# Designing a minibinder against the fumarate reductase iron-sulfur subunit

The target is the bacterial fumarate reductase iron-sulfur subunit.

Target sequence: MQVTILKYDPTRDAEPHYKTYEVPWKKHMTVLEAIVYIHEKHEPVAFDYSCRGRVCGRCALMLNGEPAMACFTHVKNQRNTLEPLRGFPVIRDFIVDKSKVHDAIGRILTRVIEKPVTDRDKILAPMDPVLARKIGAIEWCCRCLSCVAACPVINEKKDQEKFIGPAGIVATALRYYDPFDEADRVSEAVQNGLFECIQCGRCNEVCPADEIEHLKIYAELRKVAKERGLKPKKK

Starting binder: GRRRRRRNRELARRLRRNRIFRRYFEERGEDIEEFLEEIENAENIDDVSELLKEQKELRRQYDSDDEEYRELRRDFYEVFRALA

Structure prediction before any mutation:
């Protein structure tokens, strides 16, 4: 079978270029296995992975123009064109710089606690089961950023700096549901472009975690924002 | 409102005609018309939780290059946007 990779080494190449490799086909071969074969049998390819089980997010890339986790996605029967994850600066081959989004998520996920609870009975009290399920669902996020790569607002509009992207809003919701977090997470979501989302569902569609319902998260945050008068005015 | 219900009814009609959507229900022995009534009566995104699950399941079964699947994707998008 033929596998085409968008190759790029900034120390040698003026611009990225496609190369096609012959890879032995086998039933249930993953995209990651195809890349490993090319790396070992044809020529070095820069790529990342760890878990091989859809939990670390390092192997995310583009397969035939769609975000996919290489370790969790089977090669296609006819065409396999592999590109670095869309929307991020390319360091080399499949290695992209996710740091802008990952650092923003890290700042969002830091709890803000100004009035610590010291009552042991309150600390150990059971969490609201509805709230616990919402938190638990979001904790399946592996921060692969496939949702950002699929987002038309991020990739097709020039206001990317205003919209943090789906992964950032989902991270904000995790702290919004967090009973110990004291920050104004609804205002934070609005400031990071909650209302720039066109609610197309592409993020929900490509997310490897079945538990995360992006559109319901956005709808809840938008409803609260509107009730608080936080919706940005638009001409 | 009345405009949302009319729009939802039009969107349900489009879903009814999509062969991938129909096949999904036929293979499961499920009543597609009962499900389409839920879409017609939906007032917000919380009312279509099952559609969100079906979108993910169908994505796993169909190639993103499949033109009929791409059409279904657009229909899902219009449902979600109407409930925003």
């Amino acid at each position: 079978m033929q596998v085409t990779i968008l190759k790029y080494d900034p120390t040698r190449d003026a611009e990225p270029h496609y190369k096609t490799y012959e890879v032995p086909w086998k039933k249930h071969m993953t995209v990651l296995e195809a890349i490993v074969y090319i790396h070992e049998k044809h020529e070095p390819v820069a790529f990342d992975y760890s878990c091989r089980g859809r939990v670390c997010g390092r192997c995310a890339l583009m397969l035939n123009g769609e975000p996919a986790m290489a370790c969790f996605t089977h090669v296609k029967n006819q065409r396999n064109t592999l590109e670095p994850l869309r929307g991020f600066p390319v360091i080399r081959d499949f290695i992209v710089d996710k740091s802008k989004v990952h650092d923003a998520i890290g700042r969002i996920l830091t709890r803000v606690i100004e009035k610590p609870v010291t009552d042991r009975d309150k600390i150990l009290a059971p969490m609201d089961p509805v709230l616990a399920r919402k938190i638990g669902a979001i904790e399946w996020c592996c921060r692969c950023l496939s949702c950002v790569a699929a987002c038309p607002v991020i990739n097709e509009k020039k206001d990317q700096e205003k919209f943090i992207g789906p992964a950032g809003i989902v991270a904000t919701a995790l702290r919004y549901y967090d009973p110990f977090d004291e920050a104004d997470r609804v205002s934070e979501a609005v400031q990071n472009g909650l209302f720039e989302c066109i609610q197309c569902g592409r993020c929900n569609e490509v997310c490897p975690a079945d538990e995360i319902e992006h559109l319901k998260i956005y709808a809840e945050l938008r409803k609260v924002a509107k009730e608080r008068g936080l919706k940005p005015k638009k001409k | 409102g009345r405009r949302r219900r009319r729009r939802n009814r039009e969107l349900a009609r489009r879903l009814r005609r999509n062969r991938i959507f129909r096949r999904y229900f036929e293979e499961r022995g499920e009543d597609i018309e009962e499900f389409l009534e839920e879409i017609e009566n939906a007032e917000n995104i919380d009312d279509v939780s099952e559609l969100l699950k079906e979108q993910k399941e169908l994505r796993r079964q169909y190639d993103s290059d499949d033109e009929e699947y791409r059409e279904l994707r657009r229909d899902f998008y219009e449902v979600f946007r109407a409930l925003a």

Every structure and binding effect described here is a computational prediction, not a measurement.

## Trial 1: D46P and F80L

The binder bearing D46P and F80L is predicted to underperform the parent sequence, here the starting binder. The swaps stiffen a loop and remove an aromatic ring from helix 5. Neither design docks reliably, so contacts cannot explain the decline, and both swaps are dropped.

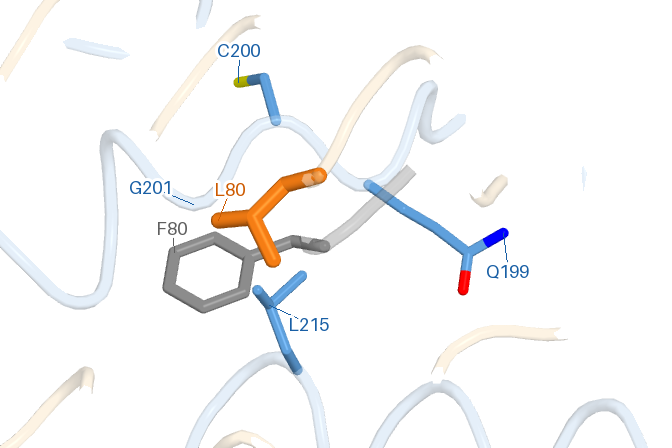
F80L near target Gln199, Cys200, Gly201 and Leu215, with the old side chain gray, the new one orange and target residues blue. Throughout, dashed lines are the polar contacts of just the one model drawn; a bond that most other predictions lack is treated as absent in the text.

## Trial 2: R73K and A84S

Variant R73K/A84S is predicted to be affinity-lowering. Lysine keeps the positive charge in helix 5, and serine adds a hydroxyl at the binder's C-terminus. Placement on the target remains uncertain, and the parent sequence stands.

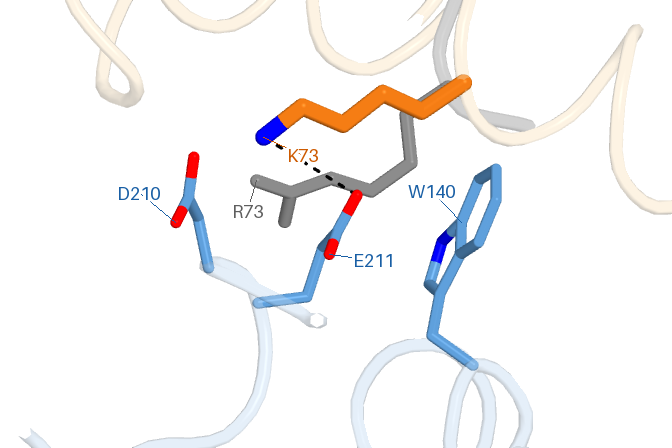
R73K near target Trp140, Asp210 and Glu211, with the old binder laid onto the new pose.

## Trial 3: K56H and R60H

Here the binder carries K56H and R60H, and is expected to bind less well than the parent sequence. Two long, positive side chains on helix 4 become shorter and mostly neutral. There is again no dependable pose to interpret, and neither swap is kept.

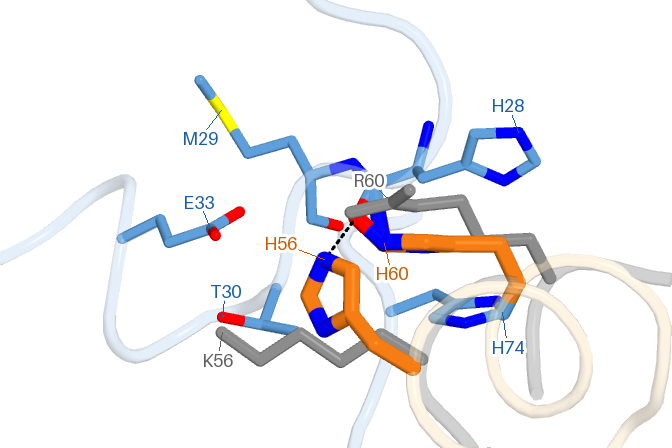
K56H and R60H near target His28, Met29, Thr30, Glu33 and His74, with the old binder laid onto the new pose.

## Trial 4: K56R and F80W

Model output for K56R with F80W: impaired binding. Both swaps enlarge a side chain while preserving its character, positive or aromatic. The binding site is still unresolved, and the pair is discarded.

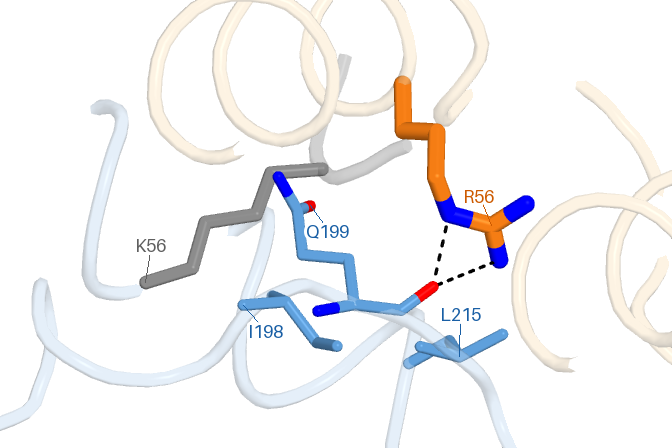
K56R near target Ile198, Gln199 and Leu215, with the old binder laid onto the new pose.

## Trial 5: S64T and D65E

The binder bearing S64T and D65E is predicted to far outperform the parent sequence. A credible pose now appears. In the loop before helix 5, binder Thr64 rests against target Glu66, while binder Glu65 touches target Asn64 and forms a salt bridge with target Arg79.

Threonine's extra methyl and glutamate's longer reach may both help seat the loop, though their effects cannot be separated. Both enter the parent sequence.

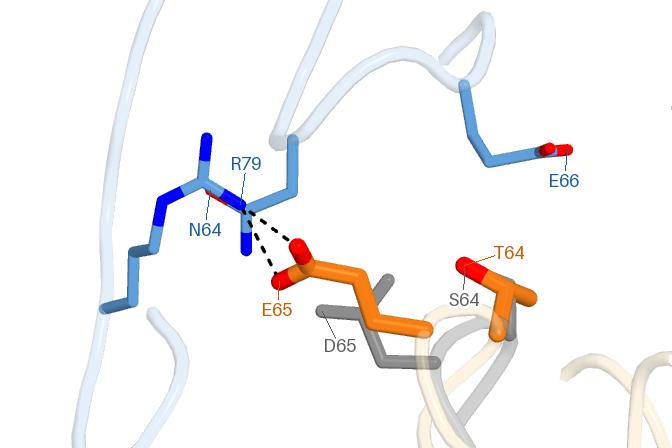
S64T and D65E with target Asn64, Glu66 and Arg79.

## Trial 6: Y77A

Variant Y77A is predicted to be strongly affinity-enhancing. Binder Tyr77, in helix 5, lies against target Cys200 and Arg202 and hydrogen-bonds to the latter. Alanine retains only the Cys200 contact.

Losing a hydrogen bond need not be costly: the ring may crowd this spot, whereas a methyl could let the helix settle. Y77A is carried forward.

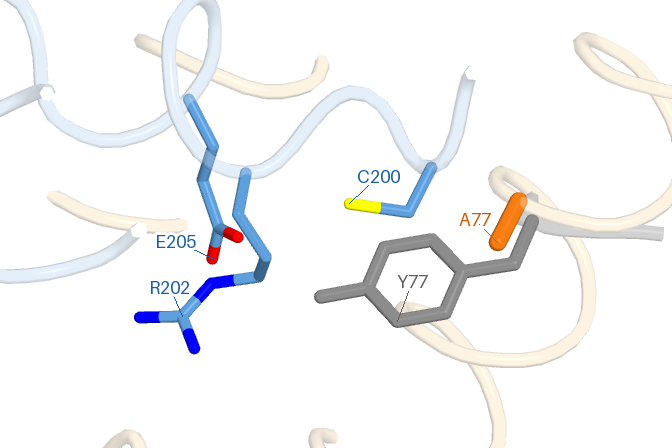
Y77A with target Cys200, Arg202 and Glu205.

## Trial 7: F80L and A84I

Here the binder carries F80L and A84I, and is expected to bind far less well than the parent sequence. Binder Phe80 covers target Gly201 and Leu215, but leucine reaches only Leu215. The terminal isoleucine touches target Gln199, as alanine does. The pose shifts, and binder Lys56 loses its hydrogen bond to the backbone of target Ala209.

A flat ring may fit better over glycine, or the bulkier terminus may displace the helix. Both swaps are dropped.

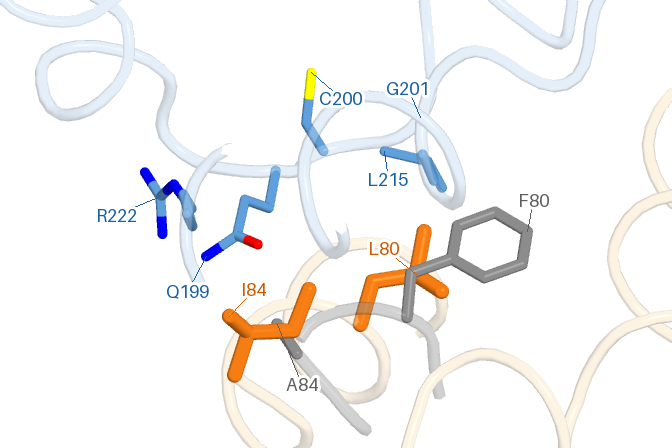
F80L and A84I with target Gln199, Cys200, Gly201, Leu215 and Arg222.

## Trial 8: I45Y and E57K

Model output for I45Y with E57K: essentially unaltered binding. Binder Ile45, in a loop, leans on target Leu215 and Lys216. Tyrosine keeps these contacts, reaches target Ala219 and hydrogen-bonds to target Gln199. Binder Asp46 also gains a salt bridge with target Lys216, while binder position 57 makes no lasting contact either way.

Added contacts do not guarantee a better prediction, and the parent sequence stays.

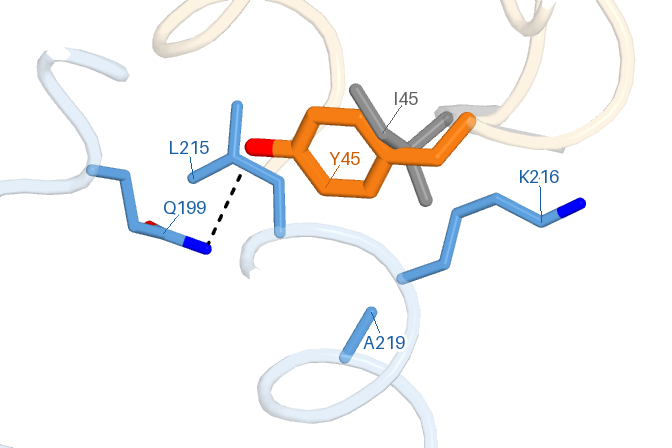
I45Y with target Gln199, Leu215, Lys216 and Ala219.

## Trial 9: S49A and K56Q

The binder bearing S49A and K56Q is predicted to fall far short of the parent sequence. On helix 4, binder Ser49 hydrogen-bonds to target Lys216. Binder Lys56 bonds to the backbone of target Asn204, Cys207 and Ala209, and lies against Asn204, Glu205 and Asp210.

The variant has no reliable pose. Lysine's charged tip plausibly suits these carbonyls and acids better than a neutral amide, but the lost serine hydroxyl could also matter. Neither swap is kept.

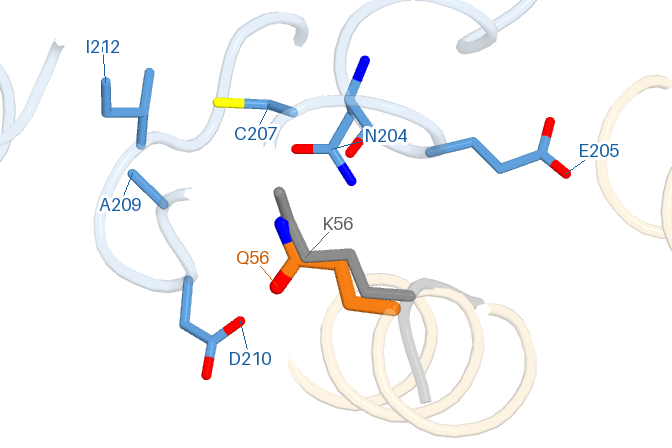
K56Q laid onto the earlier design's pose, with target Asn204, Glu205, Cys207, Ala209, Asp210 and Ile212.

## Trial 10: D46W and S49Y

Variant D46W/S49Y is predicted to be sharply affinity-lowering. Binder Asp46 only grazes target Lys216, to which binder Ser49 hydrogen-bonds. With large aromatics at both positions, the binder no longer docks convincingly.

Crowding is possible, although this pair and the previous one also share the loss of serine's hydrogen bond. The swaps are discarded.

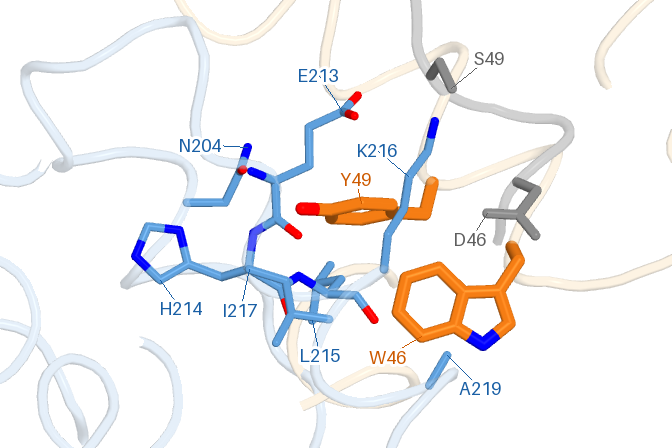
D46W and S49Y laid onto the earlier design's pose, with target Asn204, Glu213, Leu215 and Lys216.

## Trial 11: R59H and R81Q

Here the binder carries R59H and R81Q, and is expected to outperform the parent sequence. Binder Arg59, on helix 4, forms salt bridges with target Glu66 and Glu205 and bonds to the Pro67 backbone, but sits near the like-charged target Arg202. Histidine hydrogen-bonds to Glu66 and preserves the packing against target Glu205 and Val206. On helix 5, binder Gln81 trades arginine's contact with target Gln199 for a hydrogen bond to the Ile198 backbone.

Binder Gln55 gains hydrogen bonds to target Asn204 and the Gly201 backbone, and binder Leu52 meets target Glu213. Binder Lys56 lets go of target Glu205 and Cys207. Reduced repulsion and the new bonds may both contribute, and the swaps advance together.

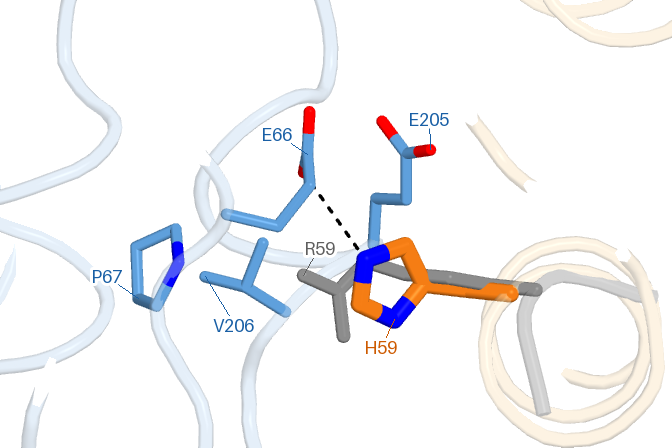
R59H with target Glu66, Pro67, Glu205 and Val206.

## Trial 12: R3H and R28E

Model output for R3H with R28E: severely impaired binding. These positions, in helices 1 and 2, make no persistent target contact before or after. Yet binder Leu52 leaves target Asn204 and Glu213, and binder Lys56 exchanges a hydrogen bond to Asn204 for one to the target Cys207 backbone. Direct contacts do not explain why, and both swaps are dropped.

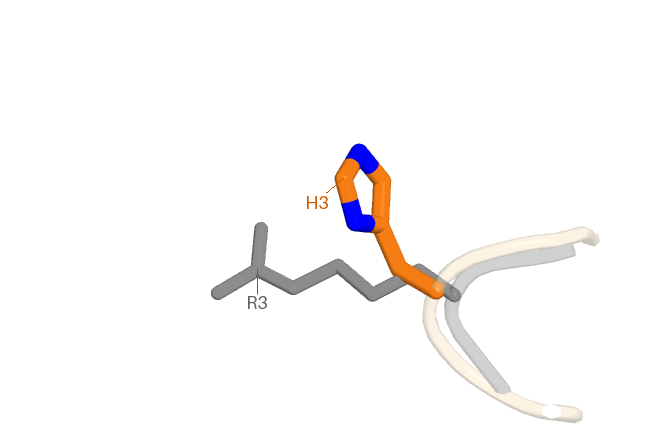
R3H, with no target residue close enough to be drawn.

## Trial 13: E57R

The binder bearing E57R is predicted to perform like the parent sequence. Neither side chain engages the target from this helix 4 position, which probably explains why reversing the charge matters little. The swap is not adopted.

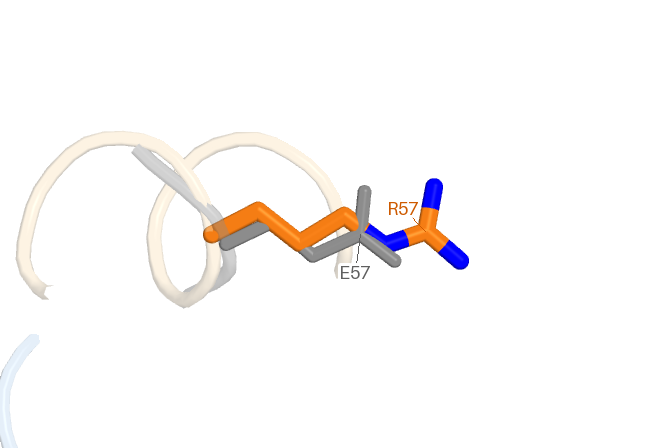
E57R, with no target residue within drawing range.

## Trial 14: R60H

Variant R60H is predicted to be strongly affinity-lowering. Binder Arg60 hydrogen-bonds to the backbone of target Cys207 and Pro208 and forms a salt bridge with Asp210. Histidine holds none of these, and binder Leu52, Lys56 and Arg73 also lose contacts.

This lone swap suggests that arginine's reach and charge anchor helix 4 to the target loop. Arg60 stays.

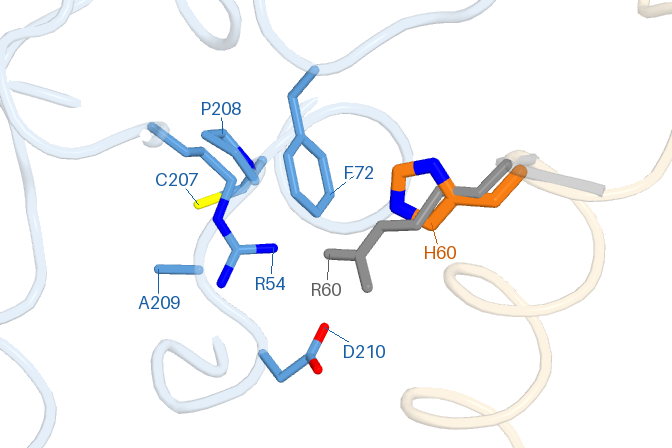
R60H with target Cys207, Pro208, Ala209 and Asp210.

## Trial 15: I32M and E65S

Here the binder carries I32M and E65S, and is expected to underperform the parent sequence. Position 32, in helix 3, stays clear of the target, while serine gives up binder Glu65's salt bridge with target Arg79. Binder Gln55 loses its bond to target Gly201, and binder Lys56 gains target Cys207 at the expense of Asn204 and Ile212.

The missing salt bridge is a plausible cause, though I32M could act indirectly. Neither swap is kept.

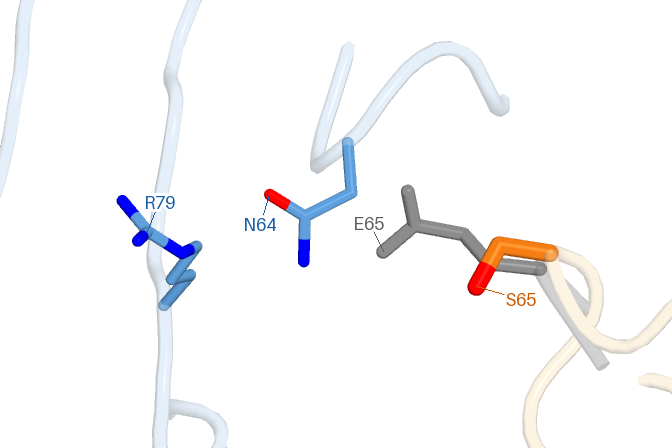
E65S with target Asn64 and Arg79.

## Trial 16: Y69T

Model output for Y69T: greatly impaired binding. Binder Tyr69, in helix 5, hydrogen-bonds to target Glu205, and with threonine the pose becomes uncertain. Threonine's hydroxyl probably cannot reach as far, and the ring may also support the binder's fold. Tyr69 is retained.

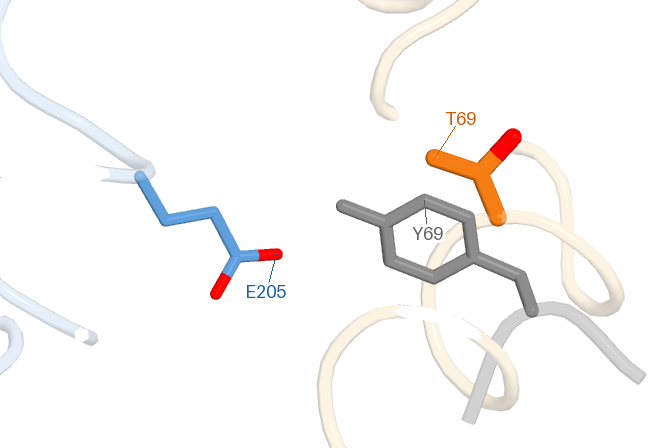
Y69T laid onto the earlier design's pose, with target Glu205.

## Trial 17: V48I and E67P

The binder bearing V48I and E67P is predicted to match the parent sequence. Neither position, in a loop and helix 5 respectively, holds on to the target. Binder Phe80 and Gln81 newly touch target Cys200 and Gln199, while binder Arg73 stops packing against target Glu205. These shifts may offset each other, and the parent sequence stands.

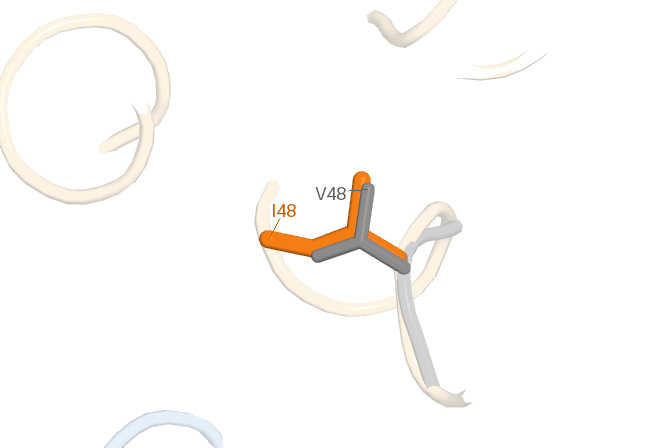
V48I, with no target residue near enough to be drawn.

## The resulting design

The best design comes from trial 11 and carries R59H, S64T, D65E, Y77A and R81Q. It has a confidently modelled interface and is predicted to bind far better than the starting binder.

Final binder: GRRRRRRNRELARRLRRNRIFRRYFEERGEDIEEFLEEIENAENIDDVSELLKEQKELHRQYDTEDEEYRELRRDFAEVFQALA

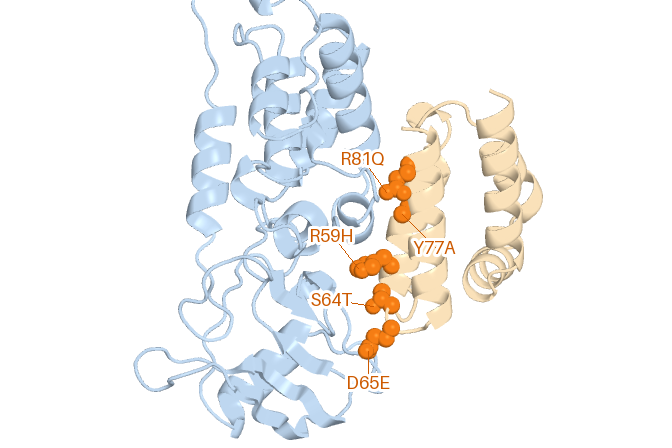
The whole final complex, with the target pale blue, the binder pale orange and side chains that differ from the start as orange spheres.

## What this target wants

The predictions favor binder helices 4 and 5 lying against the target's Ile198 to Lys216 stretch. Its backbone carbonyls and Asp210 suit long, positive side chains at binder positions 56 and 60. Target Glu205 pairs with binder Tyr69 and Arg73, and target Arg79 with binder Glu65, next to Thr64. Arg60 and Tyr69 have the clearest support, each having been swapped alone.

Near target Cys200 and Arg202, the predictions favor a small residue at binder position 77. Evidence from paired swaps also supports a small hydrogen-bonding side chain at 49, a phenyl ring at 80, and mostly neutral polar residues at 59 and 81. Binder Ile45, Leu52 and Gln55 complete the modelled interface, while position 57 tolerates either charge.

The changes to avoid are shortening the long polar anchors, restoring bulk at 77 and placing large aromatics at both 46 and 49. Distant positions also need care, since swapping binder Arg3 and Arg28 together sharply weakens predicted binding.